# Side-chain substitutions in a minibinder against a yam protein

A lone methionine sits among the leucines and glutamates of the helical site examined here. The target is a pyruvate carboxyltransferase domain-containing protein from *Dioscorea zingiberensis*, possibly just one domain of it.

Target sequence: MARCNKKDIDVAWEAVRHNRRPSVVIFIATSEIHMKHKLRMSKADVLNTAAEMVAYARSLGCQFVASGAEDAGSVGEHSHRLIAAQEVLEAEVAGLKKSVGQLQEALAYCQLVEEESRVNGEKVSLELFIERKLLGELCAMKAKAEEELAHCQTSLEVL

Starting binder: SRIENLQTQIRILDVMLSGVRIIRRDGDNLTDDDVNAFFDAAFDDVFRDVDSPELKELFEMLRPLIMQYFRFHRRIRRSLRQ

Predicted starting complex, target first:
Amino acid sequence: MARCNKKDIDVAWEAVRHNRRPSVVIFIATSEIHMKHKLRMSKADVLNTAAEMVAYARSLGCQFVASGAEDAGSVGEHSHRLIAAQEVLEAEVAGLKKSVGQLQEALAYCQLVEEESRVNGEKVSLELFIERKLLGELCAMKAKAEEELAHCQTSLEVL
Amino acid sequence: SRIENLQTQIRILDVMLSGVRIIRRDGDNLTDDDVNAFFDAAFDDVFRDVDSPELKELFEMLRPLIMQYFRFHRRIRRSLRQ
């Protein structure tokens, strides 16, 4: 069993990770519940904290994670939704990072060509080229996100 | 939420587009500090109510790209004035 924080989850996972079916039970101690209530944390905030720690344990490779909270079923459903949403965000950011890397390479190439042209006494300006490429790719990234946002909003309206 | 993450992505990209357009229009009159101040203010605005390490990382990957473009633009403009 582990308290609802990363350090205790790490210790619990290390203790069981080599078992045939390792599992980690995450719980929030009564004193932690009272402290969070004093700080005006909602029941939803406490549930979200528990779900985030379940998602963290699963990211370490623990396939069987349970919560000892009274709302264990609700924590399980919420943590699954959070894991799915986090995975989508991570994939989107990874795709955007790849686009950023390609733009960085294009800019570095333009800088190299400009430097070689200067050394060779040639007049070459790639300012408009890289400006157009940068604006075009940023606009394309934005348009893709706007398209996906519209799709998500339409799906929510149907539900 | 998925919608909030997408809205934040769009805001980040709008900030970067604004940065490129400002550099294109007024870059000859800007310093590195001016452009960084623009991005510092935009970062605080975008992430005031958003706590996402992934989206903050995206912003901080894009910022150096735009700064690299700014410095390239500035170098080209100074070369043309010679």

The 82-residue minibinder meets the target through its first and third helices. Each mutant is made from the best design so far and compared with it. All structures and outcomes are model predictions, untested by experiment.

## 1. F72Y

In the F72Y mutant, the binder's predicted hold on the target is weaker. F72, on helix 3, lies against target L107, C110, Q111, E114, L126 and I130. Tyrosine keeps E114 and I130, reaches E127 and hydrogen-bonds to the target backbone at K123, but leaves the rest. Accommodating the hydroxyl seems to draw the ring out of its pocket.

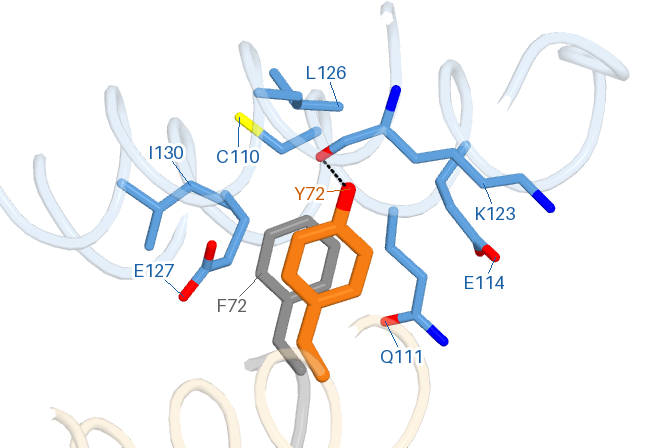
F72Y with target C110, E114, K123 and I130, showing the old side chain in gray, the new one in orange and target residues in blue. The close-ups each come from a single predicted structure, whose polar contacts are dashed; only those that persist from model to model count as bonds in the text.

## 2. L13E

L13E is worth a look, because it leaves predicted binding about the same. On helix 1, glutamate rests against target M141 and K142 just as leucine does. Its methylene groups may supply enough packing, with the nearby lysine making the charge tolerable. Leucine stays.

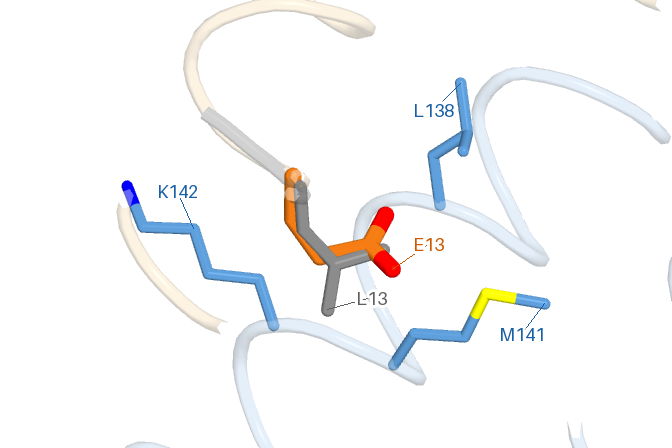
L13E with target L138, M141 and K142.

## 3. Q68F

Against the best design so far, Q68F computes as essentially neutral for binding. Q68, on helix 3, contacts target L107, and phenylalanine extends this to Q111 and I130. Meanwhile binder F72 loses target L107 and C110, so the new ring may simply take over surface from its neighbor. It is not kept.

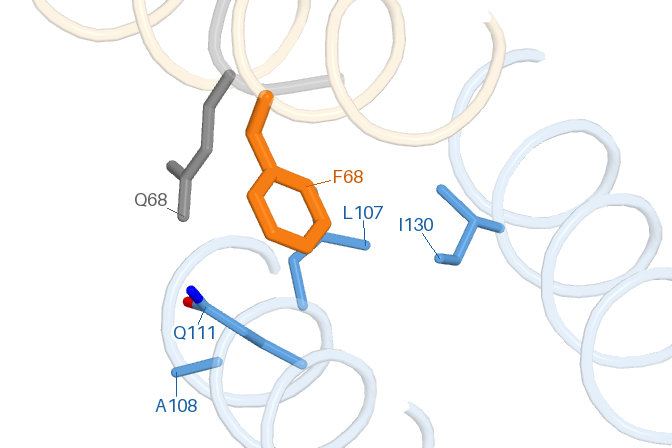
Q68F with target L107, Q111 and I130.

## 4. Q68P

Under Q68P, the predicted affinity falls sharply. Glutamine rests on target L107, but with proline the model finds no reliable bound arrangement. Proline lacks the amide hydrogen needed for helical hydrogen bonding, so it probably distorts helix 3 in the middle of its binding face.

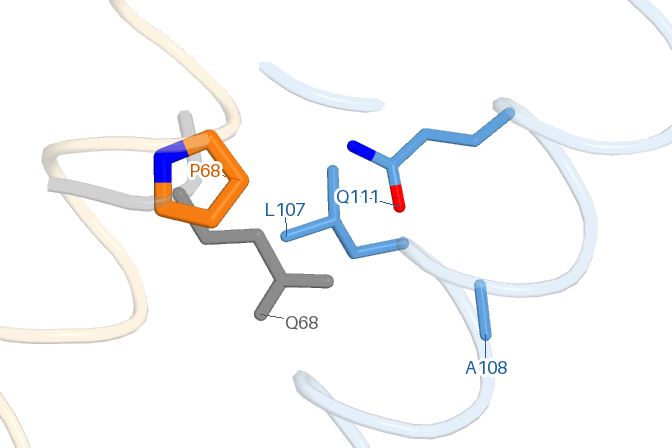
Q68P with target L107, A108 and Q111.

## 5. F72V

The F72V mutant is predicted to hold the target less firmly. Of the pocket around phenylalanine, valine reaches only target Q111, and binder L65 also loses target L134. Valine is hydrophobic, but apparently too short to span the gap between target L107 and I130.

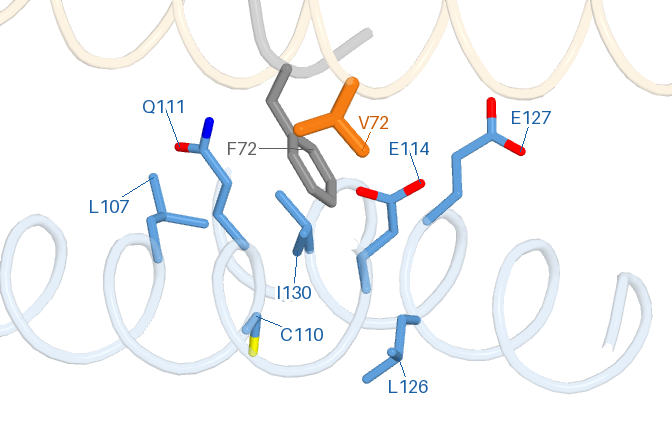
F72V with target L107, C110, Q111 and I130.

## 6. Q68A

Q68A merits a look, because it improves predicted binding. Glutamine packs against target L107, whereas alanine only grazes L107 and Q111, so the contacts do not explain the gain. Alanine's strong preference for helices may help, which would fit both the poor result with proline and the lack of benefit from a large ring. Q68A is carried forward.

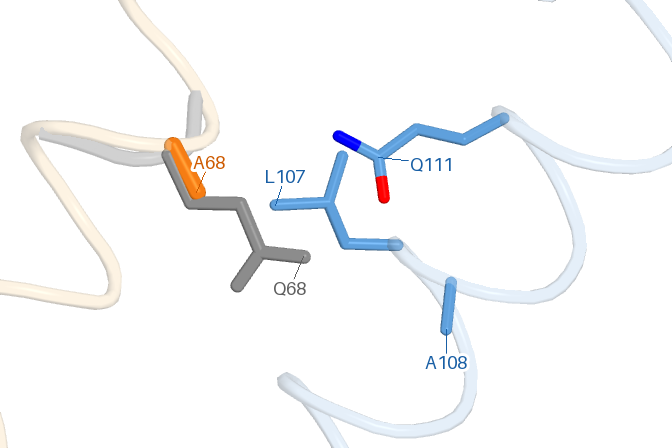
Q68A with target L107, A108 and Q111.

## 7. N5Q

Compared with the new best design, N5Q has a negative computed effect on binding. Both amides touch target L89 from the start of helix 1, but binder R2 and I3 lose target C152. The extra methylene may nudge the end of the helix out of position.

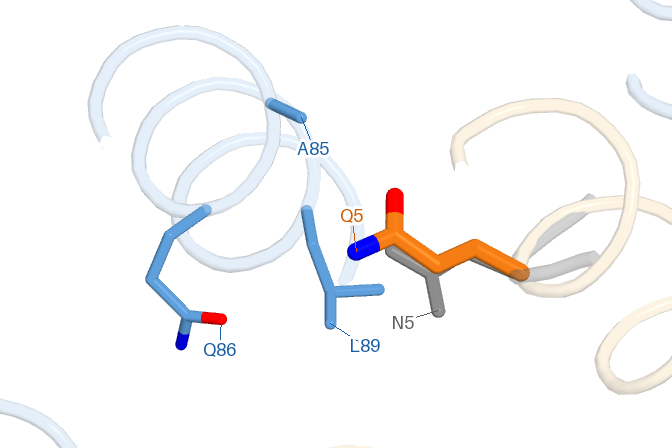
N5Q with target A85, Q86 and L89.

## 8. Y69I

With Y69I, the modelled affinity drops steeply. Y69, on helix 3, covers target I130, E131 and L134, and the isoleucine mutant yields no trustworthy complex. Tyrosine offers a broad face to the aliphatic residues and a polar tip near the glutamate, a combination that a short, branched chain probably cannot replace.

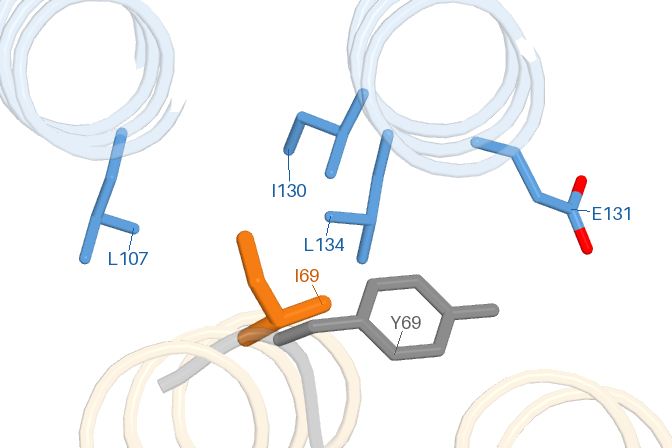
Y69I with target I130, E131 and L134.

## 9. Q9I

In the Q9I mutant, the binder's predicted grip is stronger. Q9, on helix 1, hydrogen-bonds to target E92 and touches L96. Isoleucine gives up the bond and keeps L96, suggesting that a nonpolar partner for this leucine is worth more. Far away, binder F72, I76 and L80 gain target L126, K123 and N120, respectively. Q9I joins Q68A in the best design so far.

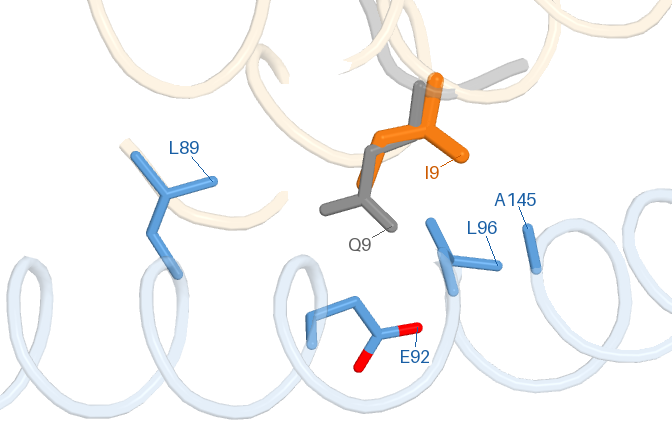
Q9I with target E92, L96 and A145.

## 10. F72L

F72L deserves attention, because it impairs predicted binding. Leucine retains target C110, Q111 and E114 but loses L107, L126, E127 and I130. Further along helix 3, binder I76 loses target K123, and binder L80 loses N120 and V124. Even a sizeable aliphatic chain seems unable to fill the pocket as the flat ring does.

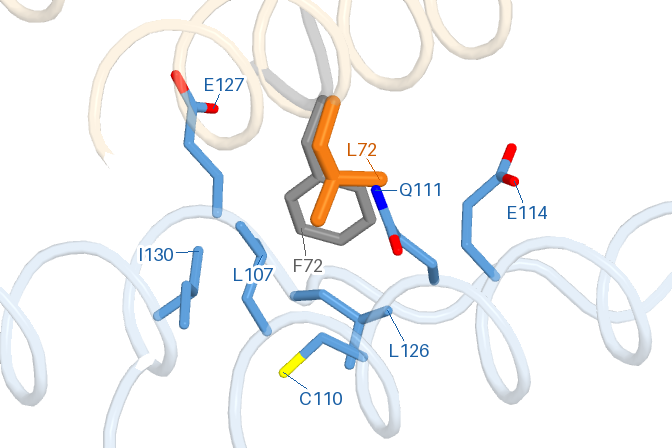
F72L with target C110, Q111, E114 and I130.

## 11. L58R

Set against the best design so far, L58R is computed to be strongly unfavorable. L58, on helix 3, packs against target L96. Arginine preserves that contact and adds a salt bridge to target E92, but binder I9 loses L96 and binder N5 loses target L89. The ion pair apparently cannot repay the disturbance of this hydrophobic cluster.

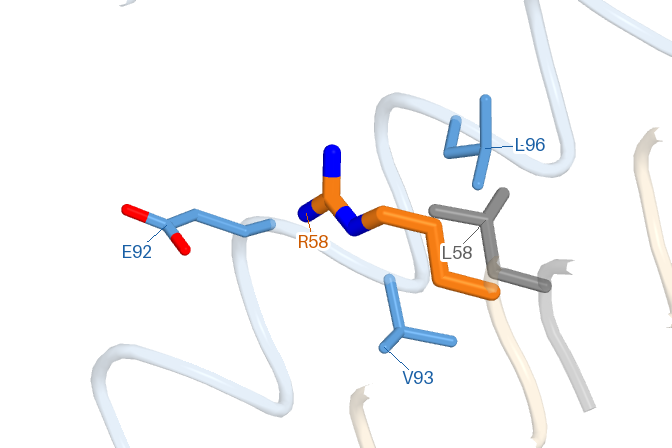
L58R with target E92, V93 and L96.

## 12. L58Q

Under L58Q, the expected affinity moves far downward. Glutamine touches target V93 as well as L96, yet binder I9 again loses L96, and binder E57 no longer packs against target K97. Since a neutral amide also fares badly, the likely problem at position 58 is polarity in general, beyond any effect of charge.

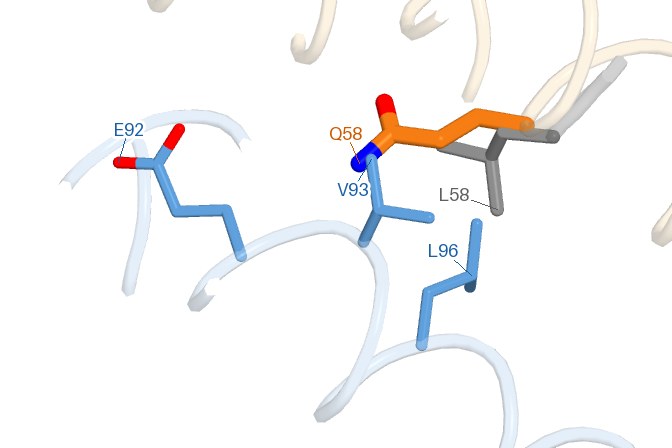
L58Q with target V93 and L96.

## 13. I9A

The I9A mutant has a much weaker predicted hold on the target. Isoleucine reaches target L96, while alanine makes no lasting contact. Binder L6 also loses target A145, and binder E54 its hydrogen bond to target Q86. Taken with Q9I, this suggests that position 9 needs nonpolar bulk, and that merely removing the amide is insufficient.

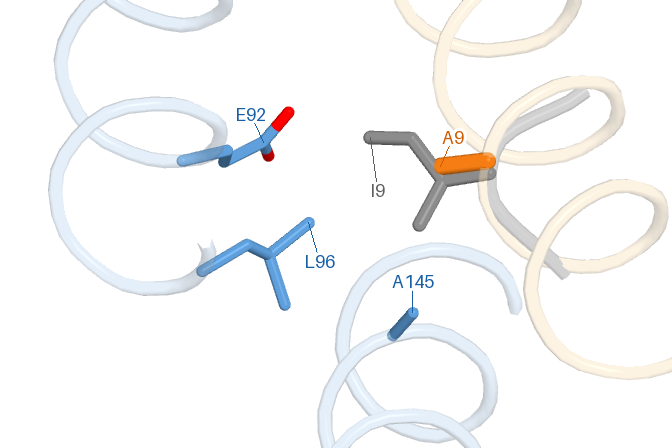
I9A with target E92, L96 and A145.

## 14. F72I

F72I is worth examining, because it weakens modelled binding. Isoleucine keeps target Q111 and I130 but leaves the rest of the pocket, including C110 and L126. Binder L65 picks up target L107, apparently without making up the loss. Like leucine, isoleucine seems to cover only part of the space the ring occupies.

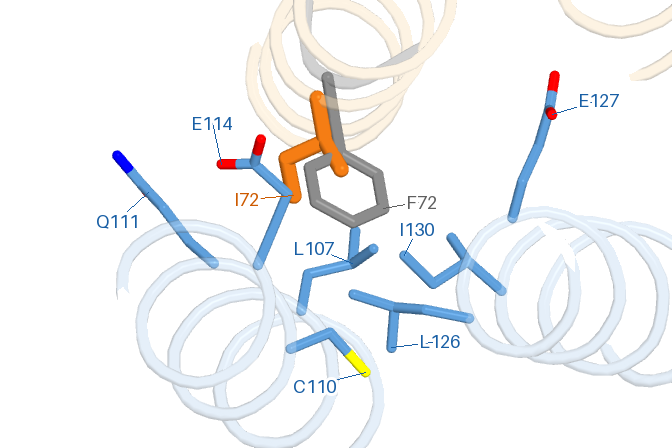
F72I with target C110, Q111, L126 and I130.

## 15. F72N

Relative to the best design so far, F72N comes out negative for computed binding. Asparagine retains only target Q111, while binder Y69 loses target I130 and binder I76 loses target K123. A small polar group offers the pocket's hydrophobic walls little, and the neighbors' losses suggest that the ring also helps seat this stretch of helix.

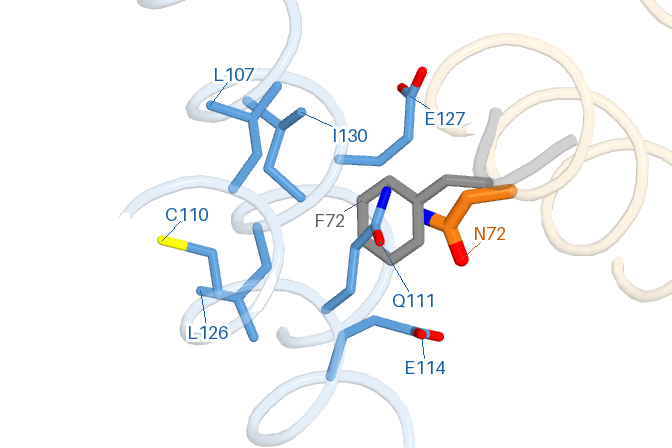
F72N with target L107, Q111 and I130.

## 16. E57D

Under E57D, the predicted affinity hardly moves. E57, on helix 3, packs against target K97 and forms a salt bridge with it, whereas the shorter aspartate only brushes the lysine. The bridge probably contributes little, as is common for ion pairs exposed to water. Glutamate is retained.

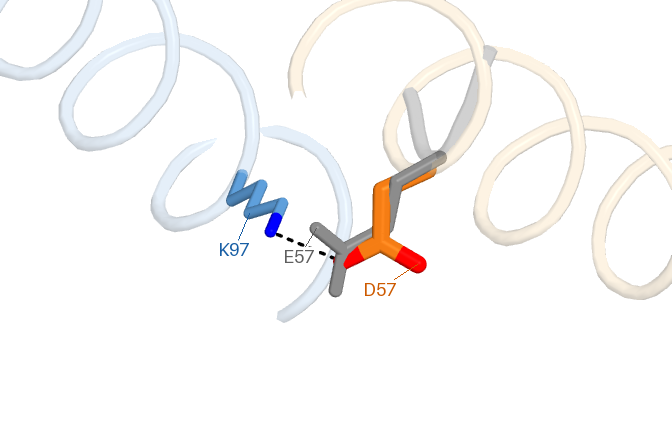
E57D with target K97.

## 17. L65V

In the L65V mutant, the modelled hold on the target loosens. L65, in the middle of helix 3, spans target L103, Q104 and L134. Valine keeps Q104 but misses both leucines, and binder F72, I76 and L80 each lose some contact. Leucine's extra reach appears necessary to meet the hydrophobic surface on both sides.

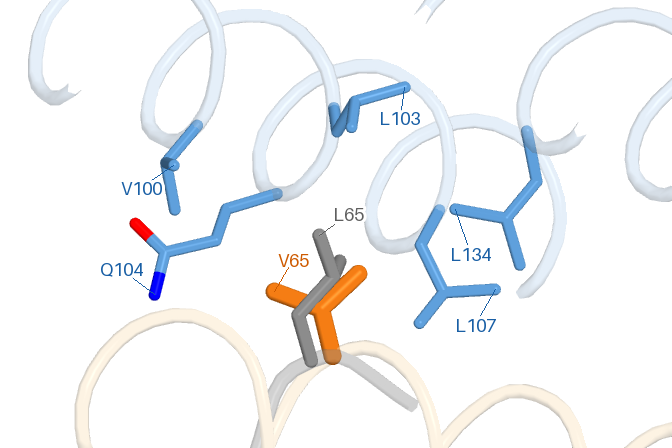
L65V with target L103, Q104 and L134.

## 18. R2Q

R2Q repays a look, because it leaves predicted binding roughly unchanged. At the start of helix 1, R2 lies against target V88 and C152 and forms a salt bridge with E148. Glutamine preserves the packing without the bridge, so the charge appears dispensable. Arginine stays.

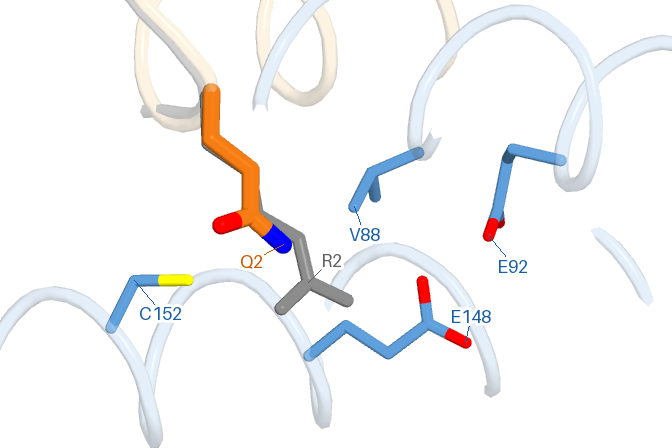
R2Q with target V88, E148 and C152.

## What the target wants from a binder

The best design overall carries Q9I and Q68A. It is predicted to bind far better than the starting design, and its interface is modelled with confidence.

Final binder: SRIENLQTIIRILDVMLSGVRIIRRDGDNLTDDDVNAFFDAAFDDVFRDVDSPELKELFEMLRPLIMAYFRFHRRIRRSLRQ

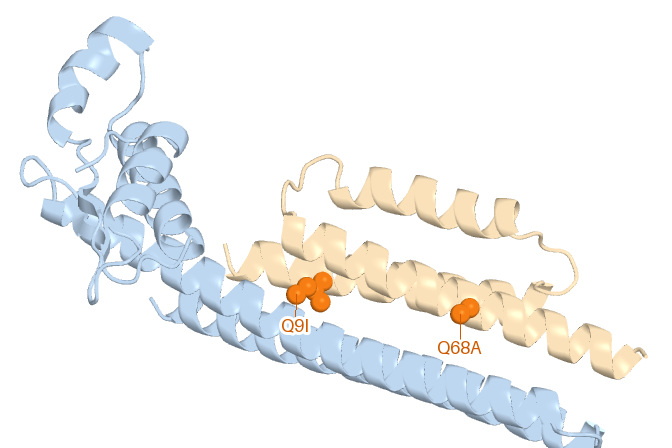
The final complex, with the target in pale blue, the binder in pale orange and the side chains changed by Q9I and Q68A as orange spheres.

The predictions favor closely fitted hydrophobic side chains in two regions. Around target L96, the binder does best with isoleucine at position 9 and leucine at 58. Further along helix 3, it needs leucine at 65 to reach target L103 and L134, tyrosine at 69 to cover I130 through L134, and phenylalanine at 72 to fill the pocket lined by L107, C110, L126 and I130. Binder L6, I10, L17 and V20 extend the nonpolar face, although their importance is untested.

Elsewhere, the predictions favor alanine at binder position 68 and asparagine over glutamine at 5. They tolerate glutamate at 13 and the loss of the salt bridges from positions 2 and 57. They argue against proline at 68, polar residues at 58, shrinking the side chains at 9, 65, 69 or 72, and trading a well-fitted hydrophobic group for a new hydrogen bond or salt bridge.